# Designing a minibinder for a type I restriction-modification specificity protein

The target is a bacterial type I restriction modification DNA specificity domain-containing protein, or possibly one domain of it.

Target sequence: MGEWKKVRIGKIFHLEKGCLQSSKCIQGKYDFITAAKDWKTHNTYTHDCEAIVYAVAASGSLGQAHYINGKFIASDLCLILTEKDKTKYPINFLFYQIIFESLRDEVVSKTKTGTSKEAISQKNFSAYEIPYFSIDFQNANYQRLINAKKDNC

Starting minibinder: SEEDFEDSEEDIDFAIELYKFQQRLRNGISAEDLRELERLAEKSSSRRRIAAVRKIESMLRAGKPNSEIRTLIARFILEFLPESHEREEAAARR

The two are predicted to dock like this:
Amino acid sequence: MGEWKKVRIGKIFHLEKGCLQSSKCIQGKYDFITAAKDWKTHNTYTHDCEAIVYAVAASGSLGQAHYINGKFIASDLCLILTEKDKTKYPINFLFYQIIFESLRDEVVSKTKTGTSKEAISQKNFSAYEIPYFSIDFQNANYQRLINAKKDNC
Amino acid sequence: SEEDFEDSEEDIDFAIELYKFQQRLRNGISAEDLRELERLAEKSSSRRRIAAVRKIESMLRAGKPNSEIRTLIARFILEFLPESHEREEAAARR
Repeated sequence: MGEWKKVRIGKIFHLEKGCLQSSKCIQGKYDFITAAKDWKTHNTYTHDCEAIVYAVAASGSLGQAHYINGKFIASDLCLILTEKDKTKYPINFLFYQIIFESLRDEVVSKTKTGTSKEAISQKNFSAYEIPYFSIDFQNANYQRLINAKKDNC
Repeated sequence: SEEDFEDSEEDIDFAIELYKFQQRLRNGISAEDLRELERLAEKSSSRRRIAAVRKIESMLRAGKPNSEIRTLIARFILEFLPESHEREEAAARR
């Protein structure tokens, strides 16, 4: 069995904290990605790209990995993961959303801080090592994983 | 190399089924889910895949927290996804 390459999340993805508090949301036409499963809308956006939006606060939502390709704004309870280095670490975002879903319990356990109001430290998250698979492997296998996810429904 | 690629395909298929099981574990476990893992272990003939299924079953029977079981499953999923460099070389040689 081959071994996958472990690479720090912060070397694979550009990390940026979301900026919008839910209490300041103004319903509109753009996706407002919250830490929870259900998104809201907002009247402005900060990003127009493919991304993973990763919940780093609110203990019930820790480690929730949202996928978006389009115009959005993210909660200040989330980190926004975007492409950092297309040449060295190209990303299939659907593949990596599934990887983050699979690793959720371990990532949360290894990167969280605090005792009563637990949060994922951006420093710890950035330094956490995950497997990096070649872009060809990602592209060859993401559809089977998405189909497997759909079959569970 | 060709042998490595064929083993890799069977391992990837197994990893996909482990992922399906892991996701169902978040929503509860059915008797069908456990039987499916048992069928995969028998079909694979691989000692590694059989040992993985037996470990998962042991934790379920022991009543371990689902978060611990999901963590173990994640480690098996990664074990059965071959490293990208080896996979690319094996595929190129076919």

All structures and binding outcomes here are computed predictions, not measurements.

## Mutant 1

Q: The starting design is the first template. Its A74, in helix 4, rests against target L103. What does A74->E do?

A: The mutation is predicted to be severely damaging, and A74 stays. No reliable bound arrangement emerges, but a larger, charged side chain probably fits poorly against the target's nonpolar leucine.

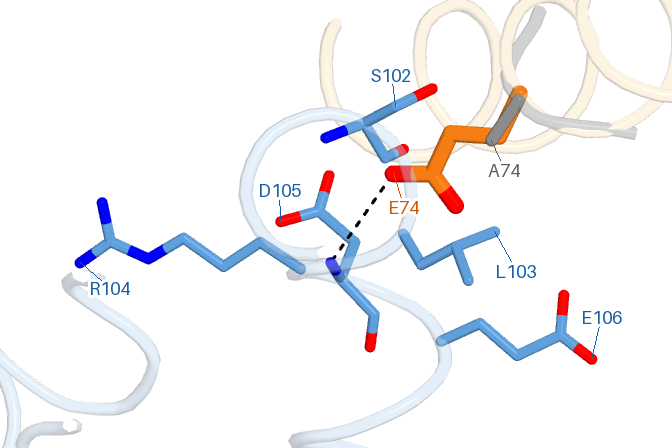
A74->E, with the old side chain in gray, the new one in orange and target S102 through E106 in blue. Each close-up shows one of several predicted models, with close polar atoms joined by dashes; the description keeps to bonds found in a majority of the models.

## Mutant 2

Q: Further along helix 4, binder L81 lies against target F133 and F137. How does L81->H fare?

A: Predicted affinity falls steeply, so the template keeps L81. The mutant cannot be placed on the target with confidence. Histidine is aromatic, but it may be too polar, or too different in shape, to replace leucine beside these phenylalanines.

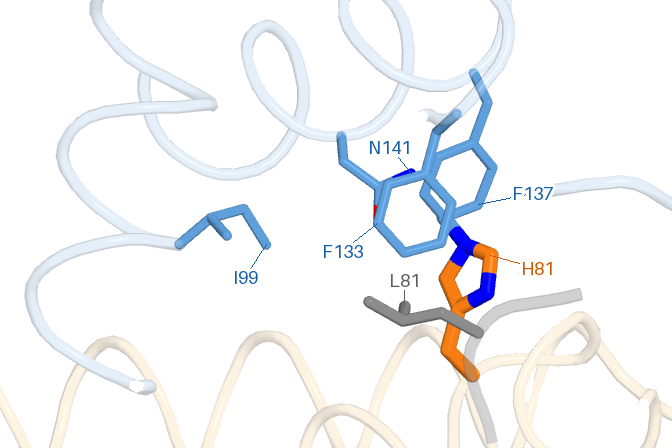
L81->H beside target I99, F133, F137 and N141.

## Mutant 3

Q: Binder L78, also in helix 4, contacts target P131 and F133. What follows from L78->E?

A: This mutant is predicted to bind far more weakly and is dropped. Its position on the target is too uncertain to assign contacts. A likely cause is the cost of stripping water from a carboxylate to set it against nonpolar residues.

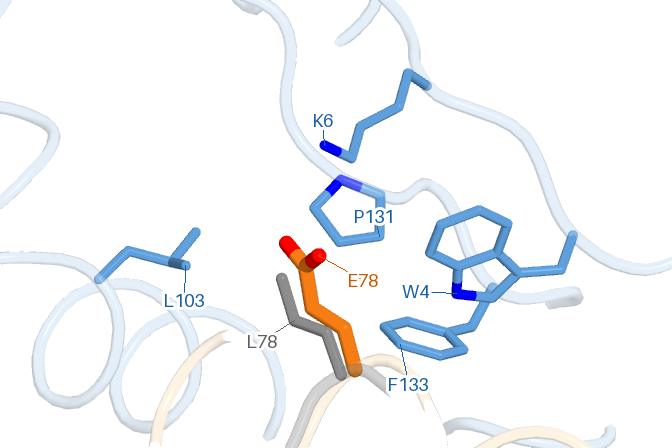
L78->E with target W4, K6, L103, P131 and F133.

## Mutant 4

Q: The same binder leucine still touches target P131 and F133. What happens with L78->M?

A: Predicted binding is stronger, and this mutant becomes the template. M78 keeps both contacts and adds target I99 and L103, while binder S67 gains contact with target D105. Methionine is nonpolar, unlike glutamate, and its longer, flexible chain probably covers this hydrophobic patch better than leucine does.

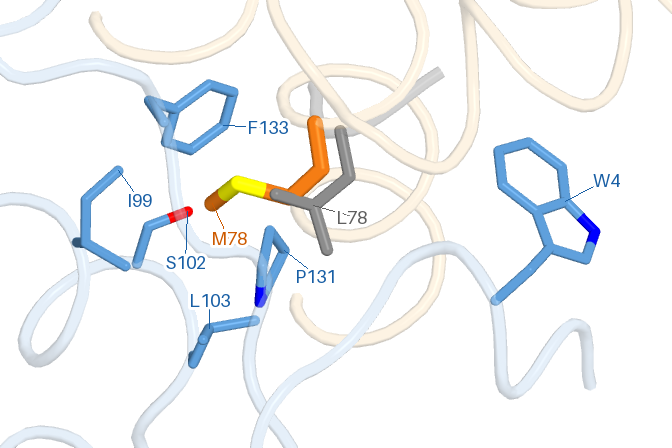
L78->M among target W4, I99, S102, L103, P131 and F133.

## Mutant 5

Q: In helix 1, binder I12 only grazes target F137, N141 and R144. What is the effect of I12->M?

A: The mutation is predicted to be tolerated, without clear gain, and is not kept. M12 sits more firmly on target N141 and R144, and binder E79 meets target M1. However, binder R24 and S67 lose their packing against target N152 and D105, respectively, so the changes may cancel.

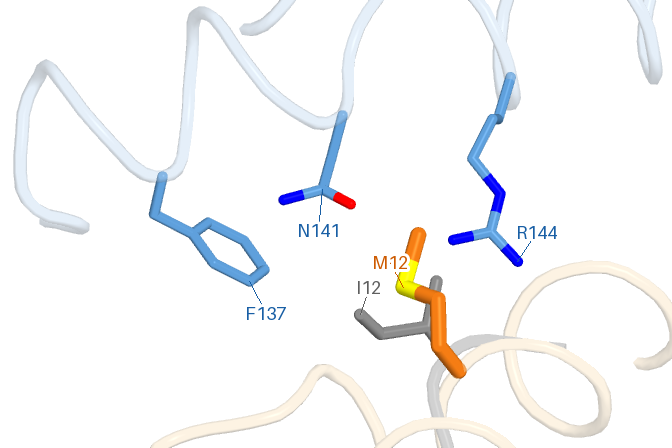
I12->M near target F137, N141 and R144.

## Mutant 6

Q: Binder E89, late in helix 4, makes only slight contact with target W4. How does E89->A compare with the template?

A: Predicted affinity hardly moves, and E89 stays. A89 has no lasting contact with the target. Binder M78 gains a backbone hydrogen bond with target W4, while binder R24 and S67 again lose packing. The glutamate seems to contribute little in this template.

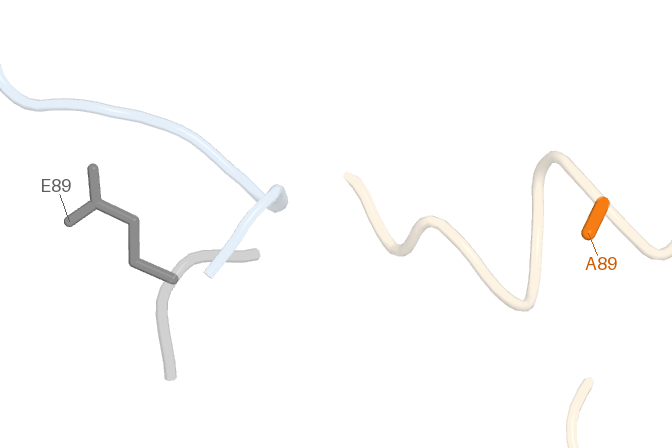
E89->A, with the old binder overlaid on the new pose and no target residue near enough to draw.

## Mutant 7

Q: Binder P82 sits within helix 4, against target F137. What does P82->I bring?

A: Predicted affinity rises sharply, and the template now carries L78->M + P82->I. The binder shifts, and I82 settles against target W4, P131 and F133. Binder I12, Y19 and K20 gain packing against target R144, A148 and N152, respectively, although some other helix 1 contacts go, including that of Y19 with target L145.

Isoleucine offers the aromatic patch more nonpolar surface, and it supplies the backbone NH that proline lacks for helical hydrogen bonding. Either effect could help, and this mutant does not separate them.

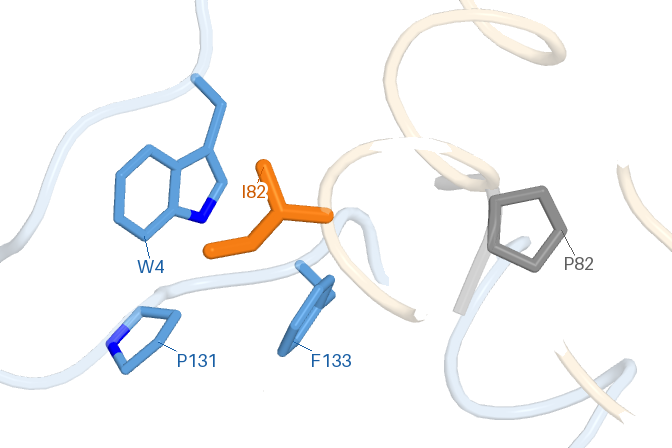
P82->I with target W4, P131 and F133, the old binder overlaid on the new pose.

## Mutant 8

Q: Binder I12 now lies against target F137, N141 and R144. What results from I12->L?

A: Predicted binding is much weaker, so I12 is retained. Of those partners, L12 keeps only R144, and the binder moves. The salt bridges from binder E9 and D13 to target R144 break, as does the hydrogen bond from binder Y19 to target E101. Binder R70 also approaches the like-charged target K37. Leucine is as large as isoleucine, so its different branching may be what unsettles the fit.

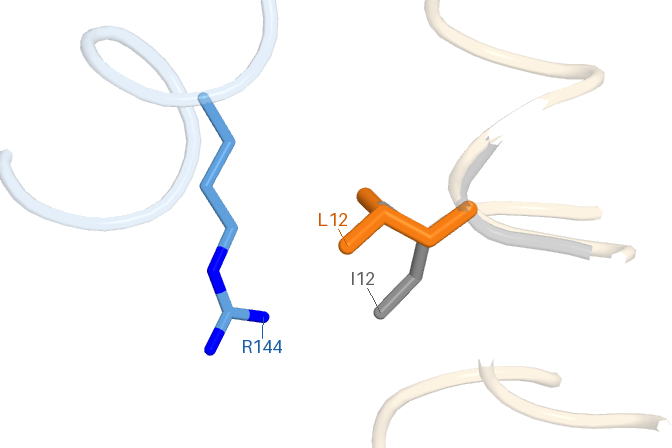
I12->L beside target R144, with the old binder superimposed on the new pose.

## Mutant 9

Q: Binder N66, early in helix 4, has no persistent contact with the target. Does N66->G change predicted binding?

A: It stays about level, and the template is unchanged. G66 makes no steady contact either, which probably explains the result. Elsewhere, binder R26 meets target R104 and binder H85 hydrogen-bonds to target S134, while binder S84 loses its packing against target F137.

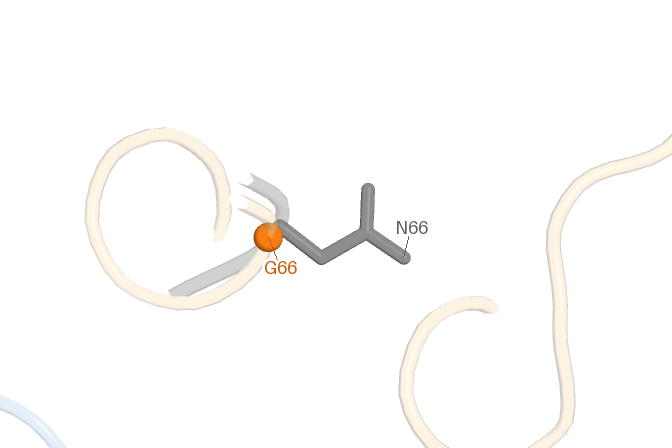
N66->G, with no target residue close enough to show.

## Mutant 10

Q: Binder R26, in helix 1, forms a salt bridge with target D105 and lies near the positive target R104. How does R26->F turn out?

A: The swap is predicted to be tolerated but is not adopted. F26 only brushes those residues, and binder L81 loses packing against target F137. Removing the charge takes away both an attraction and a repulsion, which may roughly balance.

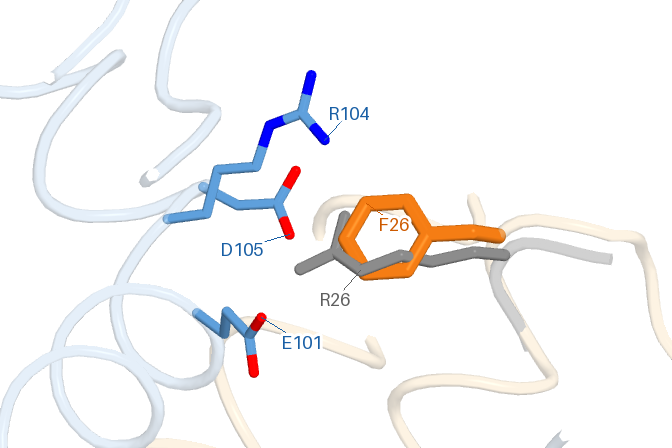
R26->F near target E101, R104 and D105.

## Mutant 11

Q: Binder I12 still contacts target F137, N141 and R144. What about I12->V?

A: This mutant is predicted to bind about as tightly as the template, which keeps I12. V12 holds the same partners, probably because valine is shaped like a shortened isoleucine. The salt bridge from binder E9 to target R144 disappears at little apparent cost.

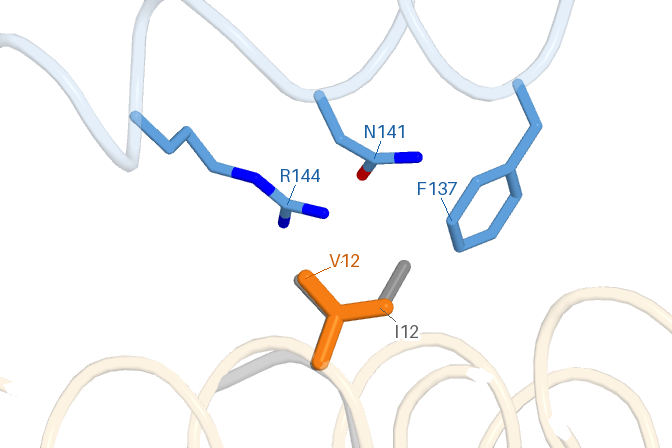
I12->V with target F137, N141 and R144.

## Mutant 12

Q: In helix 4, binder A74 continues to touch target L103. What is the outcome of A74->G?

A: The mutation is predicted to be advantageous and joins the template. G74 only skims target S102 and L103, but binder T71, I77 and R26 gain packing against target E106, S102 and R104, respectively. Binder L81 loses its hold on target F137.

Glycine usually destabilizes a helix, but here losing the methyl group may let neighboring residues settle closer. A tight spot would also explain the heavy predicted cost of glutamate at this position.

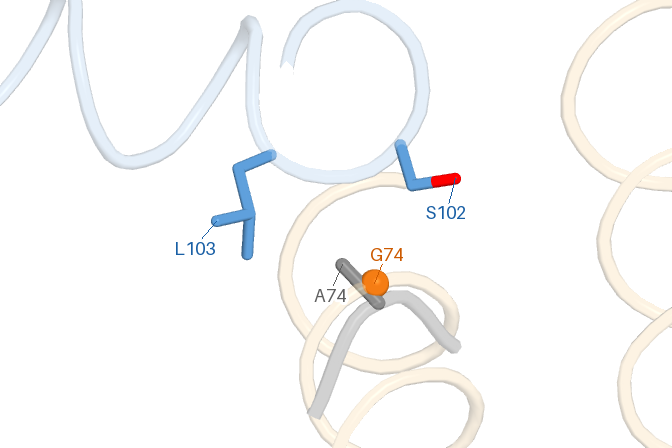
A74->G opposite target S102 and L103.

## Mutant 13

Q: Binder S67, in helix 4, lightly touches target D105. What does S67->V do?

A: Predicted affinity is essentially unchanged, and S67 remains. V67 makes fuller contact with target D105, but a nonpolar side chain probably gains little from meeting a charged aspartate.

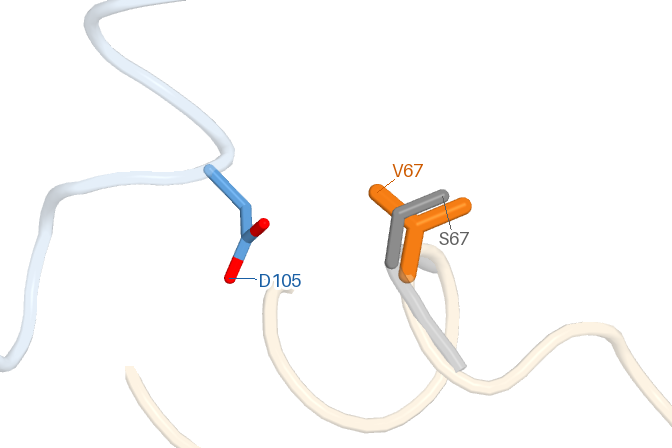
S67->V beside target D105.

## Mutant 14

Q: Binder Q23, in helix 1, just reaches target E101 and N152. How does Q23->R fare?

A: The change is predicted to be neutral and is not carried forward. R23 forms a salt bridge with target E101 and lies against target K149 and N152. Repulsion from that lysine, along with contacts lost by binder K20, R24 and R26, may offset the new attraction.

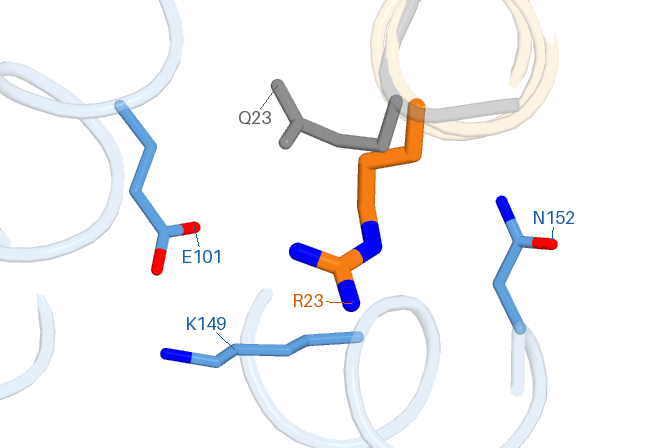
Q23->R among target E101, K149 and N152.

## Mutant 15

Q: With I82 and G74 now in the template, binder I12 rests on target F137, N141 and R144. What does I12->M do in this setting?

A: Predicted binding again holds steady, and I12 stays. M12 keeps the same partners. Its flexible chain may adapt to a site that accepts isoleucine and valine, whereas leucine's forked end may not.

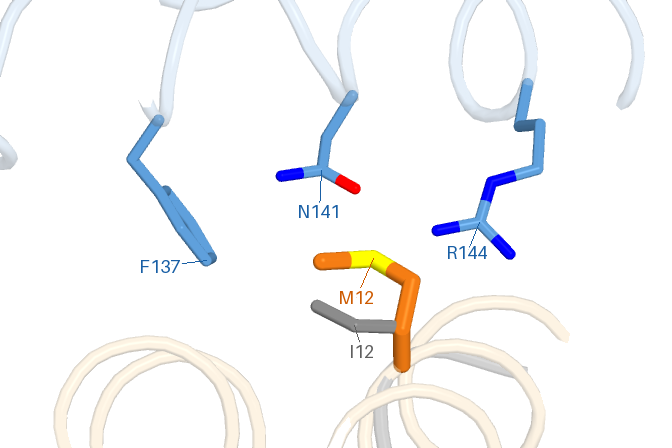
I12->M against target F137, N141 and R144.

## Mutant 16

Q: Binder R24, in helix 1, hydrogen-bonds to target N152. What comes of reversing its charge with R24->E?

A: The reversal is predicted to be tolerated, and the template stands. E24 touches target N152 without the hydrogen bond, and binder R26 loses its packing against target R104 and its salt bridge with target D105. These polar contacts seem to add little overall, perhaps because water can replace them.

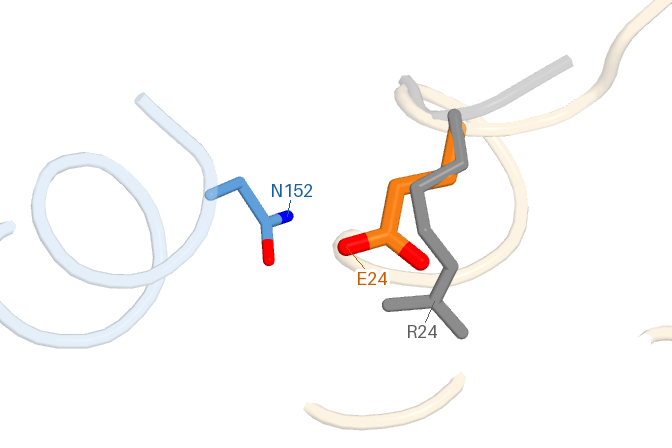
R24->E next to target N152.

## Mutant 17

Q: Binder K20, in helix 1, lies along target A148 and N152, with a backbone hydrogen bond to the latter. What is the effect of K20->T?

A: Little changes in predicted affinity, and K20 is kept. The shorter T20 scarcely reaches either partner, and binder R26 again loses its packing and salt bridge. This end of helix 1 appears forgiving.

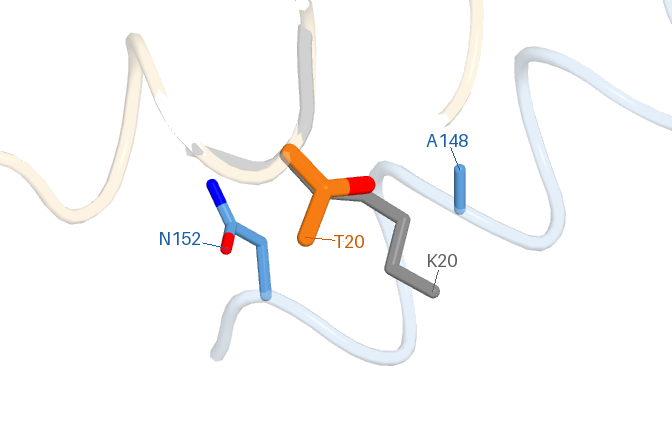
K20->T near target A148 and N152.

## The final design

The best design is mutant 12, which carries A74->G + L78->M + P82->I and is predicted to bind far more tightly than the starting design.

Final sequence: SEEDFEDSEEDIDFAIELYKFQQRLRNGISAEDLRELERLAEKSSSRRRIAAVRKIESMLRAGKPNSEIRTLIGRFIMEFLIESHEREEAAARR

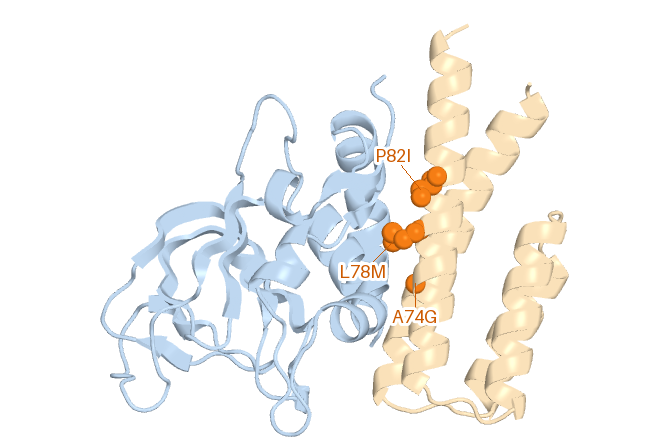
The final complex, with the target pale blue, the binder pale orange and the side chains that differ from the start as orange spheres.

## What this target wants

The predictions favor a nonpolar face on binder helix 4 against the target's hydrophobic patch. Binder M78 covers target I99, L103 and P131, binder L81 meets target F133, and binder I82, the source of the largest predicted gain, reaches target W4, P131 and F133. Binder position 74 does best with minimal bulk, with glycine ahead of alanine.

On helix 1, position 12 accepts isoleucine, valine or methionine against target F137, N141 and R144. The modelled interface also pairs binder D13 and I16 with target R144, binder Y19 with target I98 and E101, and binder R70 and R75 with target D105 and E106. Binder H85 lies against the aromatic patch and hydrogen-bonds to target S134. These supporting residues are not mutated here, so their individual worth is unknown.

The predictions argue against glutamate at binder positions 74 and 78, histidine at 81, proline at 82 and leucine at 12. The substitutions tried at 20, 23, 24, 26, 66, 67 and 89 make little difference, even when a salt bridge is gained or lost. Above all, the predictions favor a close, nonpolar fit along helix 4.